How does a small protein hold on to a surface that is part oil and part salt? Our target, an Hpt domain-containing protein from Mycetocola, offers leucines, a phenylalanine, a valine and a methionine, interspersed with acidic and basic side chains. A binder has to cover the former while accommodating the latter.

Here is the target: MVNTPLITTTHPDDTGHPPLLDPAALDSLLDSLESDESALDGFVARFMGHWPARLQRAELSIRSLDTVAAQDCALSIKVAAQMVGAMQLAAYGAALESLARTGRLHEAEPFLPALQAVGDATLRELAVLRKLDLAA

And here is our starting point, a helical minibinder of 73 residues: DDEEIERELERAEREGDELERLFYFIQYLKRRRARRDIGDFVDLFYIILEKRRRRGDAEEADAMREAFDAVLA

In silico complex, binder last:
Amino acid sequence: MVNTPLITTTHPDDTGHPPLLDPAALDSLLDSLESDESALDGFVARFMGHWPARLQRAELSIRSLDTVAAQDCALSIKVAAQMVGAMQLAAYGAALESLARTGRLHEAEPFLPALQAVGDATLRELAVLRKLDLAA
Amino acid sequence: DDEEIERELERAEREGDELERLFYFIQYLKRRRARRDIGDFVDLFYIILEKRRRRGDAEEADAMREAFDAVLA
Repeated sequence: MVNTPLITTTHPDDTGHPPLLDPAALDSLLDSLESDESALDGFVARFMGHWPARLQRAELSIRSLDTVAAQDCALSIKVAAQMVGAMQLAAYGAALESLARTGRLHEAEPFLPALQAVGDATLRELAVLRKLDLAA
Repeated sequence: DDEEIERELERAEREGDELERLFYFIQYLKRRRARRDIGDFVDLFYIILEKRRRRGDAEEADAMREAFDAVLA
């Protein structure tokens, strides 16, 4: 997904059209935390707070063609997003990681506006779902 | 072996529970020296592990903690 479509559903190109946010993933993480909502919200809040720096590192590594840094950052985006249920953001992380791993990082820069938009939309939805504040 | 670690991470993502996914993901990041991205995951790992220890899986949790501490060393 390379543009900033509606935050809900589009029909891009395959059956793996993920939701912006899948609450089942948060339910699974909460189960692993033995229903400790405070621990869950702590992790979610840290995910949200670290997003601007994580995005900045992705942008820098992609624009400088630093393959190792880009791969590591993209994988971290993918895994953190998966844990909070941010399936669209996770898909972007996975795609960017693949470009870095397969020697195609030079193709990644056009995805940066969409990465930012999906990440920002994800943070807004997480804030609503968990009743957390968006810090400026 | 980098390829073996990547295979274990992929398997854990597909089939593993949250601790197993975190374990192999953190191991992967540690091997690649991606230190800026590791701390929140490490914290989450220990929180989940302690929950399992307290619910009665203490022997398994202690063994996993020992293995995980070795990954972080």

All structures and binding outcomes here are computed predictions, not assay measurements. Each step mutates the incumbent, the best design so far, and is compared with it.

## Step 1: Position 44

Carrying L44Y, the binder is predicted to attach less firmly. In the binder's third helix, L44 nestles against target L29, L33, F43 and M83. Tyrosine keeps only F43 of these and hydrogen-bonds to the backbone of target F47, apparently poor compensation for the lost hydrophobic packing. We keep leucine.

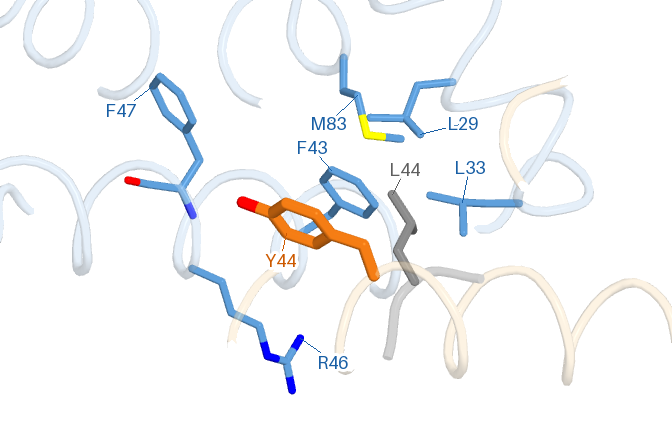
L44Y near target L29, L33, F43, F47 and M83, with the old side chain gray, the new one orange and target residues blue. Only one of the repeated predictions is pictured each time, with dashes for its possible hydrogen bonds; the description keeps to bonds found in a majority of the models.

## Step 2: Positions 49 and 66

Next is L49V/E66R, and the computed verdict is roughly neutral for binding. These positions, in helices 3 and 4, make no lasting contact with the target before or after, which may explain the indifference. The incumbent stays.

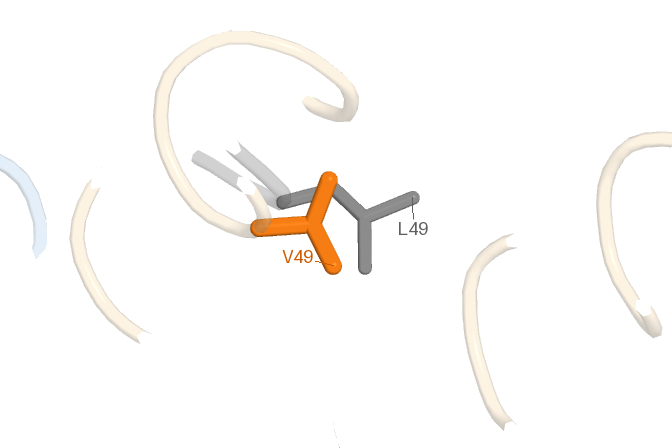
L49V, with no target residue near enough to draw.

## Step 3: Positions 13 and 44

The predicted effect of E13N/L44F is weaker binding. In helix 1, asparagine still touches target K78 but cannot form glutamate's salt bridge. Phenylalanine at 44 meets target F43 and R46 while leaving L29, L33 and M83. Either loss could be responsible, and we keep neither mutation.

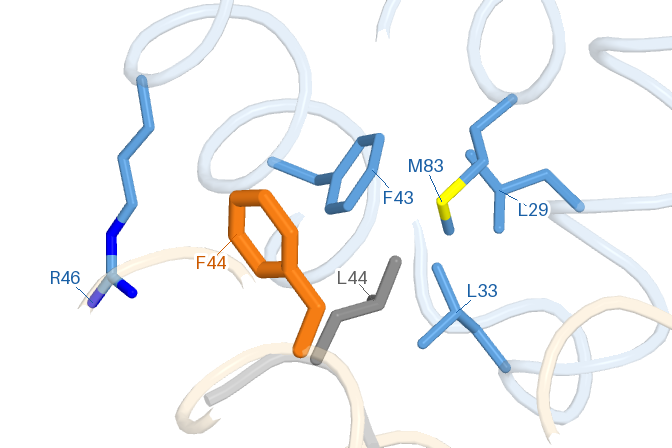
L44F among target L29, L33, F43, R46 and M83.

## Step 4: Positions 18 and 40

For the E18K/D40E variant, predicted binding improves. In helix 2, lysine retains the hydrogen bond to target S28 and lies against L29 and M83. In helix 3, the longer glutamate keeps its hydrogen bond to target H50, touches F43 and switches its salt bridge from R46 to R54. Binder D43 now pairs with target R46.

Extra reach may help at both positions, though we cannot divide the credit. This becomes the incumbent.

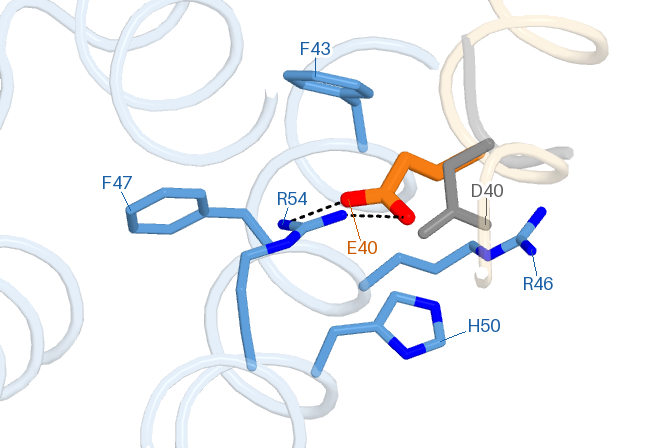
D40E beside target F43, R46, H50 and R54.

## Step 5: Positions 44 and 55

We change the binder by L44M/R55N, and the model predicts severe impairment. The incumbent's L44 touches target L29 and F43, whereas flexible methionine holds only F43. Farther along helix 3, asparagine gives up arginine's salt bridge to target E34. Both losses may contribute, and the pair is dropped.

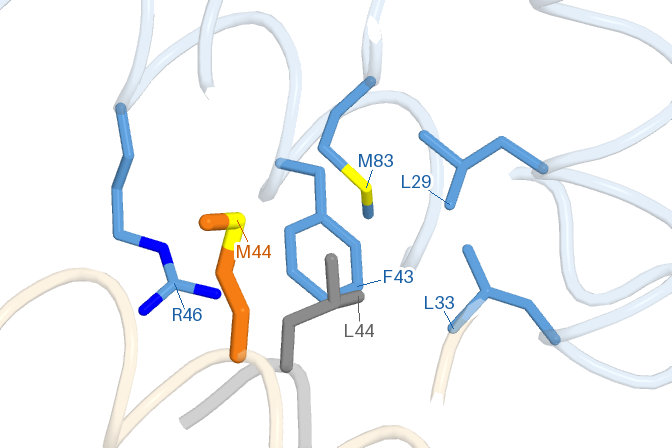
L44M near target L29, L33, F43 and M83.

## Step 6: Position 34

For predicted binding, A34K is about neutral. Alanine, in the loop between helices 2 and 3, rests against target D72. Lysine could in principle pair with that acid, but finds no stable partner. The small contact seems dispensable, and the incumbent is unchanged.

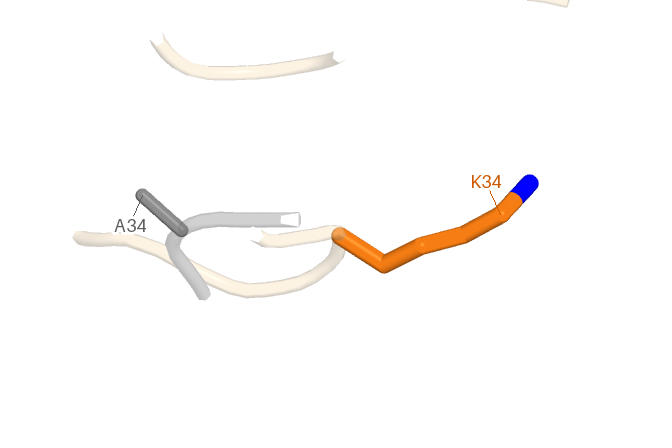
A34K, with the old binder overlaid on the new pose and no target residue close enough to show.

## Step 7: Positions 21 and 37

With R21T/D37L, the binder is expected to attach more firmly. In helix 2, an arginine with no regular partner becomes a threonine touching target M83. In helix 3, D37 surrenders salt bridges to target R54 and R57, and leucine settles against D72.

Perhaps the new packing outweighs those bridges, since burying a charge costs water contacts, but neither mutation is tested alone. We carry both forward.

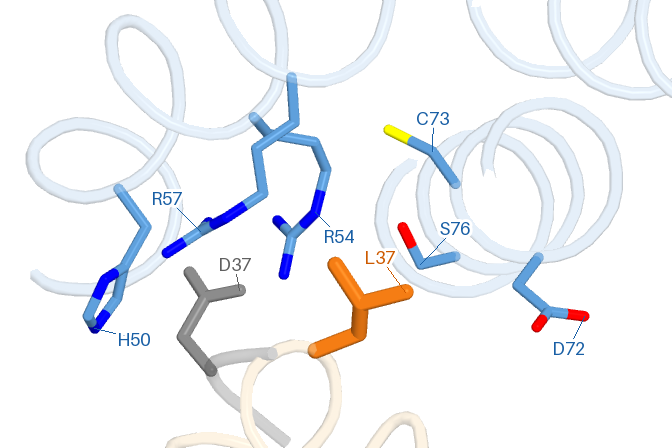
D37L surrounded by target R54, R57, D72 and S76.

## Step 8: Positions 21 and 25

The computed verdict on T21K/F25G is that it strongly destabilizes binding. Lysine still reaches target M83, as threonine did. Glycine, however, removes the ring that covers target L75, S76 and V79, and it tends to weaken helices. That makes F25G the likelier culprit, without isolating it. The incumbent stands.

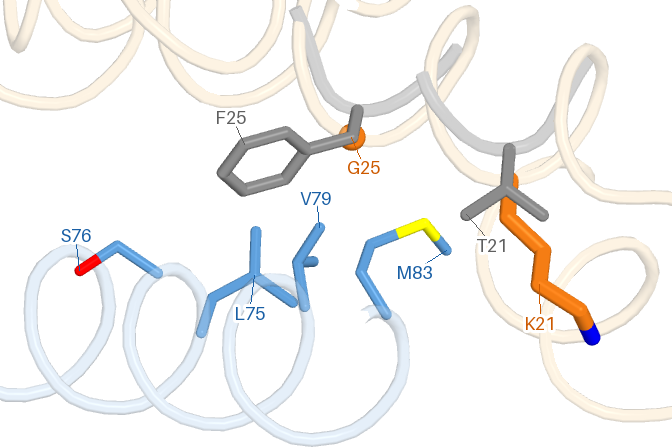
F25G/T21K facing target L75, S76, V79 and M83.

## Step 9: Position 40

E40H is expected to weaken binding. Histidine lies against target R46 and H50, as glutamate does, and adds F43, but the salt bridge to R54 disappears. Filling this space is apparently not enough when the neighbors are basic. Glutamate remains.

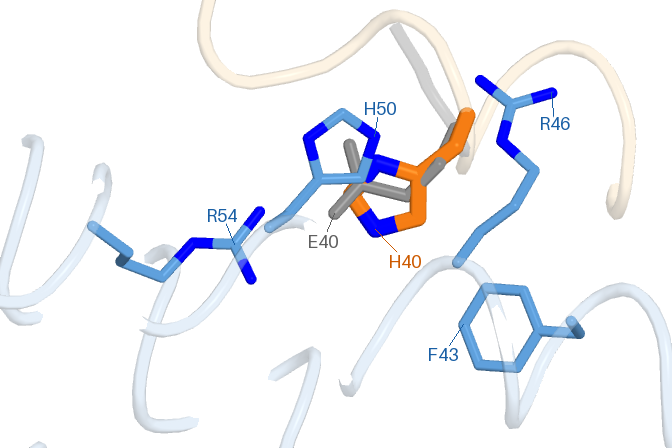
E40H next to target F43, R46, H50 and R54.

## Step 10: Position 48

For the I48K variant, modelled binding deteriorates sharply. Isoleucine in helix 3 covers target S32 and L33, while lysine offers just a hydrogen bond to S32. Binder K18 also slips off target S28 and L29. A charge seems a poor substitute for hydrophobic cover here, so we retain isoleucine.

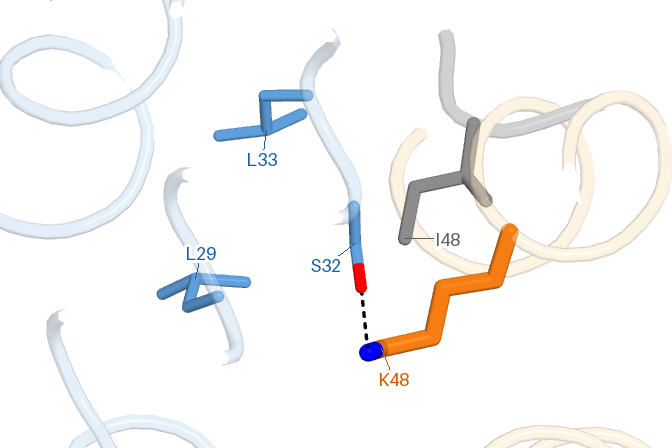
I48K beside target L29, S32 and L33.

## Step 11: Position 44

Now we introduce L44I, and what follows in the model is a large loss of binding. Isoleucine keeps target F43 but trades L29 for L33. Elsewhere, binder L9 leaves target L75 and binder T21 leaves target M83.

The contacts hardly explain so large a penalty for an isomer. Still, every replacement so far at 44 loses target L29, which suggests that leucine's shape matters. We stay with it.

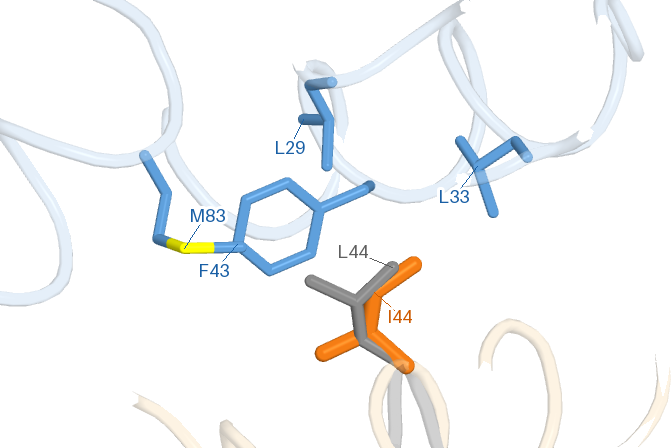
L44I among target L29, L33, F43 and M83.

## Step 12: Position 40

For binding, E40K is predicted to be highly detrimental. Lysine touches target F43, R46 and H50, and even hydrogen-bonds to H50, but it puts a positive charge beside R54. Histidine merely removed the attraction, whereas lysine plausibly turns it into repulsion. We keep the acid.

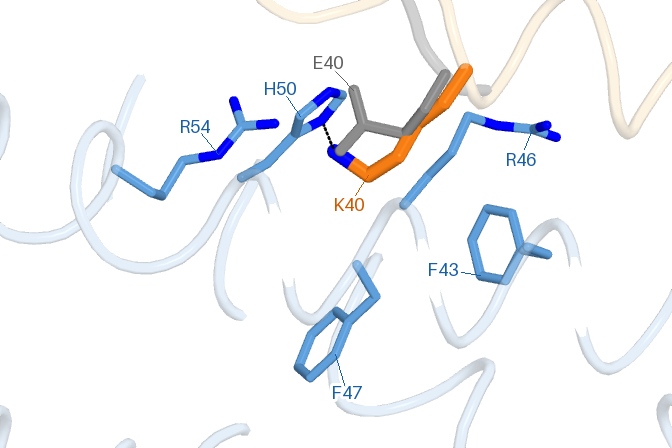
E40K near target F43, R46, H50 and R54.

## Step 13: Position 6

Carrying E6R, the binder should attach more firmly, according to the prediction. In helix 1, E6 pairs with target R101. Arginine pairs with target E97 instead, and binder E3 takes over R101. This extended charge network appears to outweigh having arginine close to the positive target K78 and R101. We have a new incumbent.

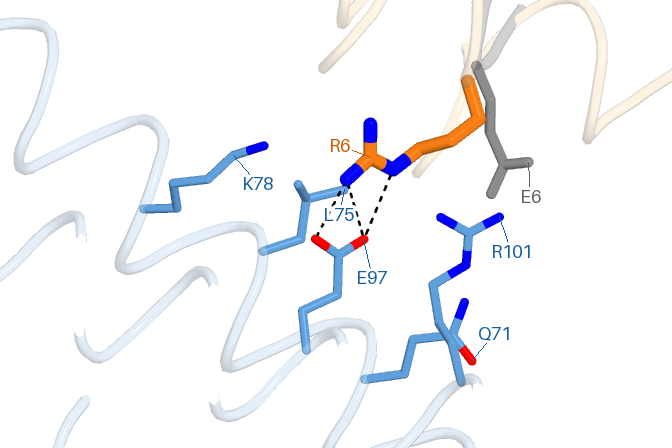
E6R alongside target K78, E97 and R101.

## Step 14: Positions 28 and 41

The model judges Y28F/F41H destabilizing for binding. In helix 2, phenylalanine still covers target L75 but lacks the hydroxyl that bonds to Q71. In helix 3, the smaller, more polar histidine retains target F43 and A80 but loses V79. Either could account for the decline, and both are discarded.

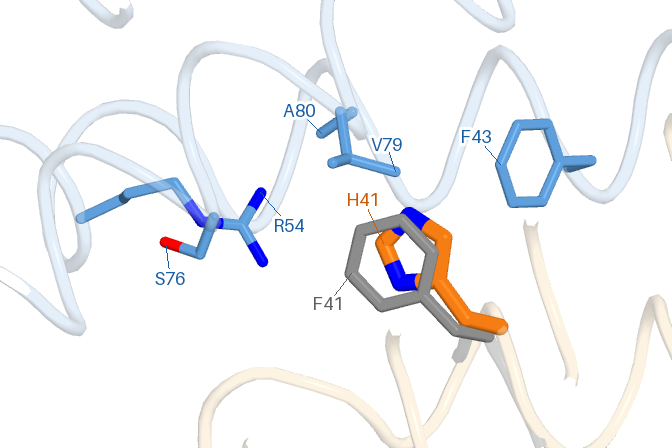
F41H facing target F43, V79 and A80.

## Step 15: Position 48

The computed effect of I48K, tried now with R6 in place, is much weaker binding. Lysine again exchanges packing on target S32 and L33 for a hydrogen bond to S32, and binder K18 loses its hold on target S28, L29 and S32. New salt bridges to target D31 and E34, from binder K51 and R54, seem unable to compensate. Isoleucine stays.

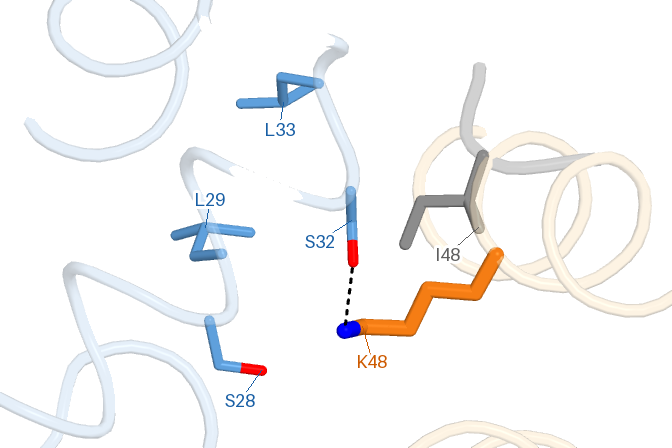
I48K near target S28, L29, S32 and L33.

## Step 16: Positions 6 and 25

For the R6M/F25D variant, predicted binding falls off steeply. Methionine only grazes target K78, and the bridge to E97 goes, as do those from binder E3 and E13 to target R101 and K78. Aspartate at 25 keeps only target V79, bringing a charge to a greasy patch. We cannot separate the effects, and the incumbent holds.

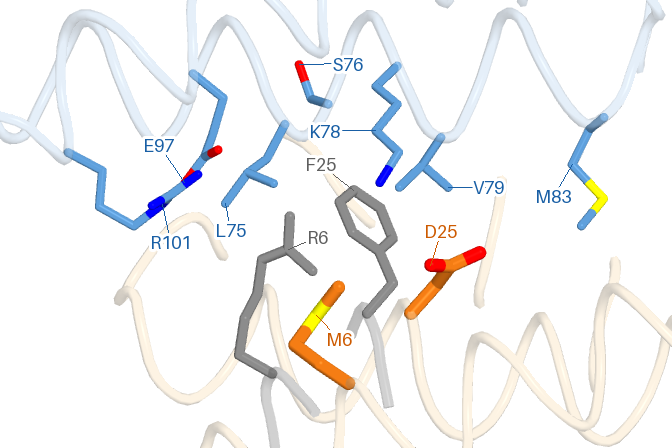
F25D/R6M with target L75, K78, V79, E97 and R101.

## What the target asks for

The best design comes from step 13 and carries E6R/E18K/R21T/D37L/D40E. Its modelled interface is confident, and its predicted binding is far better than the starting design's.

Here is its sequence: DDEEIRRELERAEREGDKLETLFYFIQYLKRRRARRLIGEFVDLFYIILEKRRRRGDAEEADAMREAFDAVLA

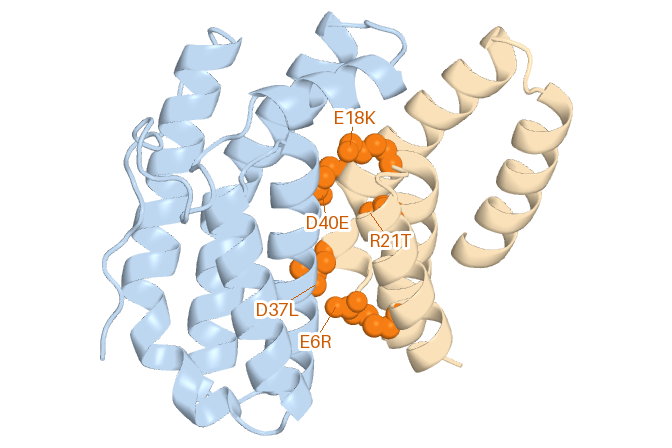
The final complex, with the target pale blue, the binder pale orange and side chains that differ from the start as orange spheres.

The predictions favor a hydrophobic center: leucine specifically at binder 44, against target L29 and F43, and isoleucine at 48, over target L33. Binder F25 and F41 cover the patch around target V79, although their support comes from paired mutations, as does that for binder K18, T21, Y28 and L37.

Around that center, they favor matched charges: glutamate at binder 40 for target R54, and arginine at binder 6 for target E97, with binder E3 serving target R101. Binder E13 and R55, paired with target K78 and E34, also look worth keeping.

They argue against reshaping binder 44, placing lysine at 40 or 48, and stripping the ring from 25. On this surface, a new hydrogen bond seems poor payment for lost hydrophobic packing.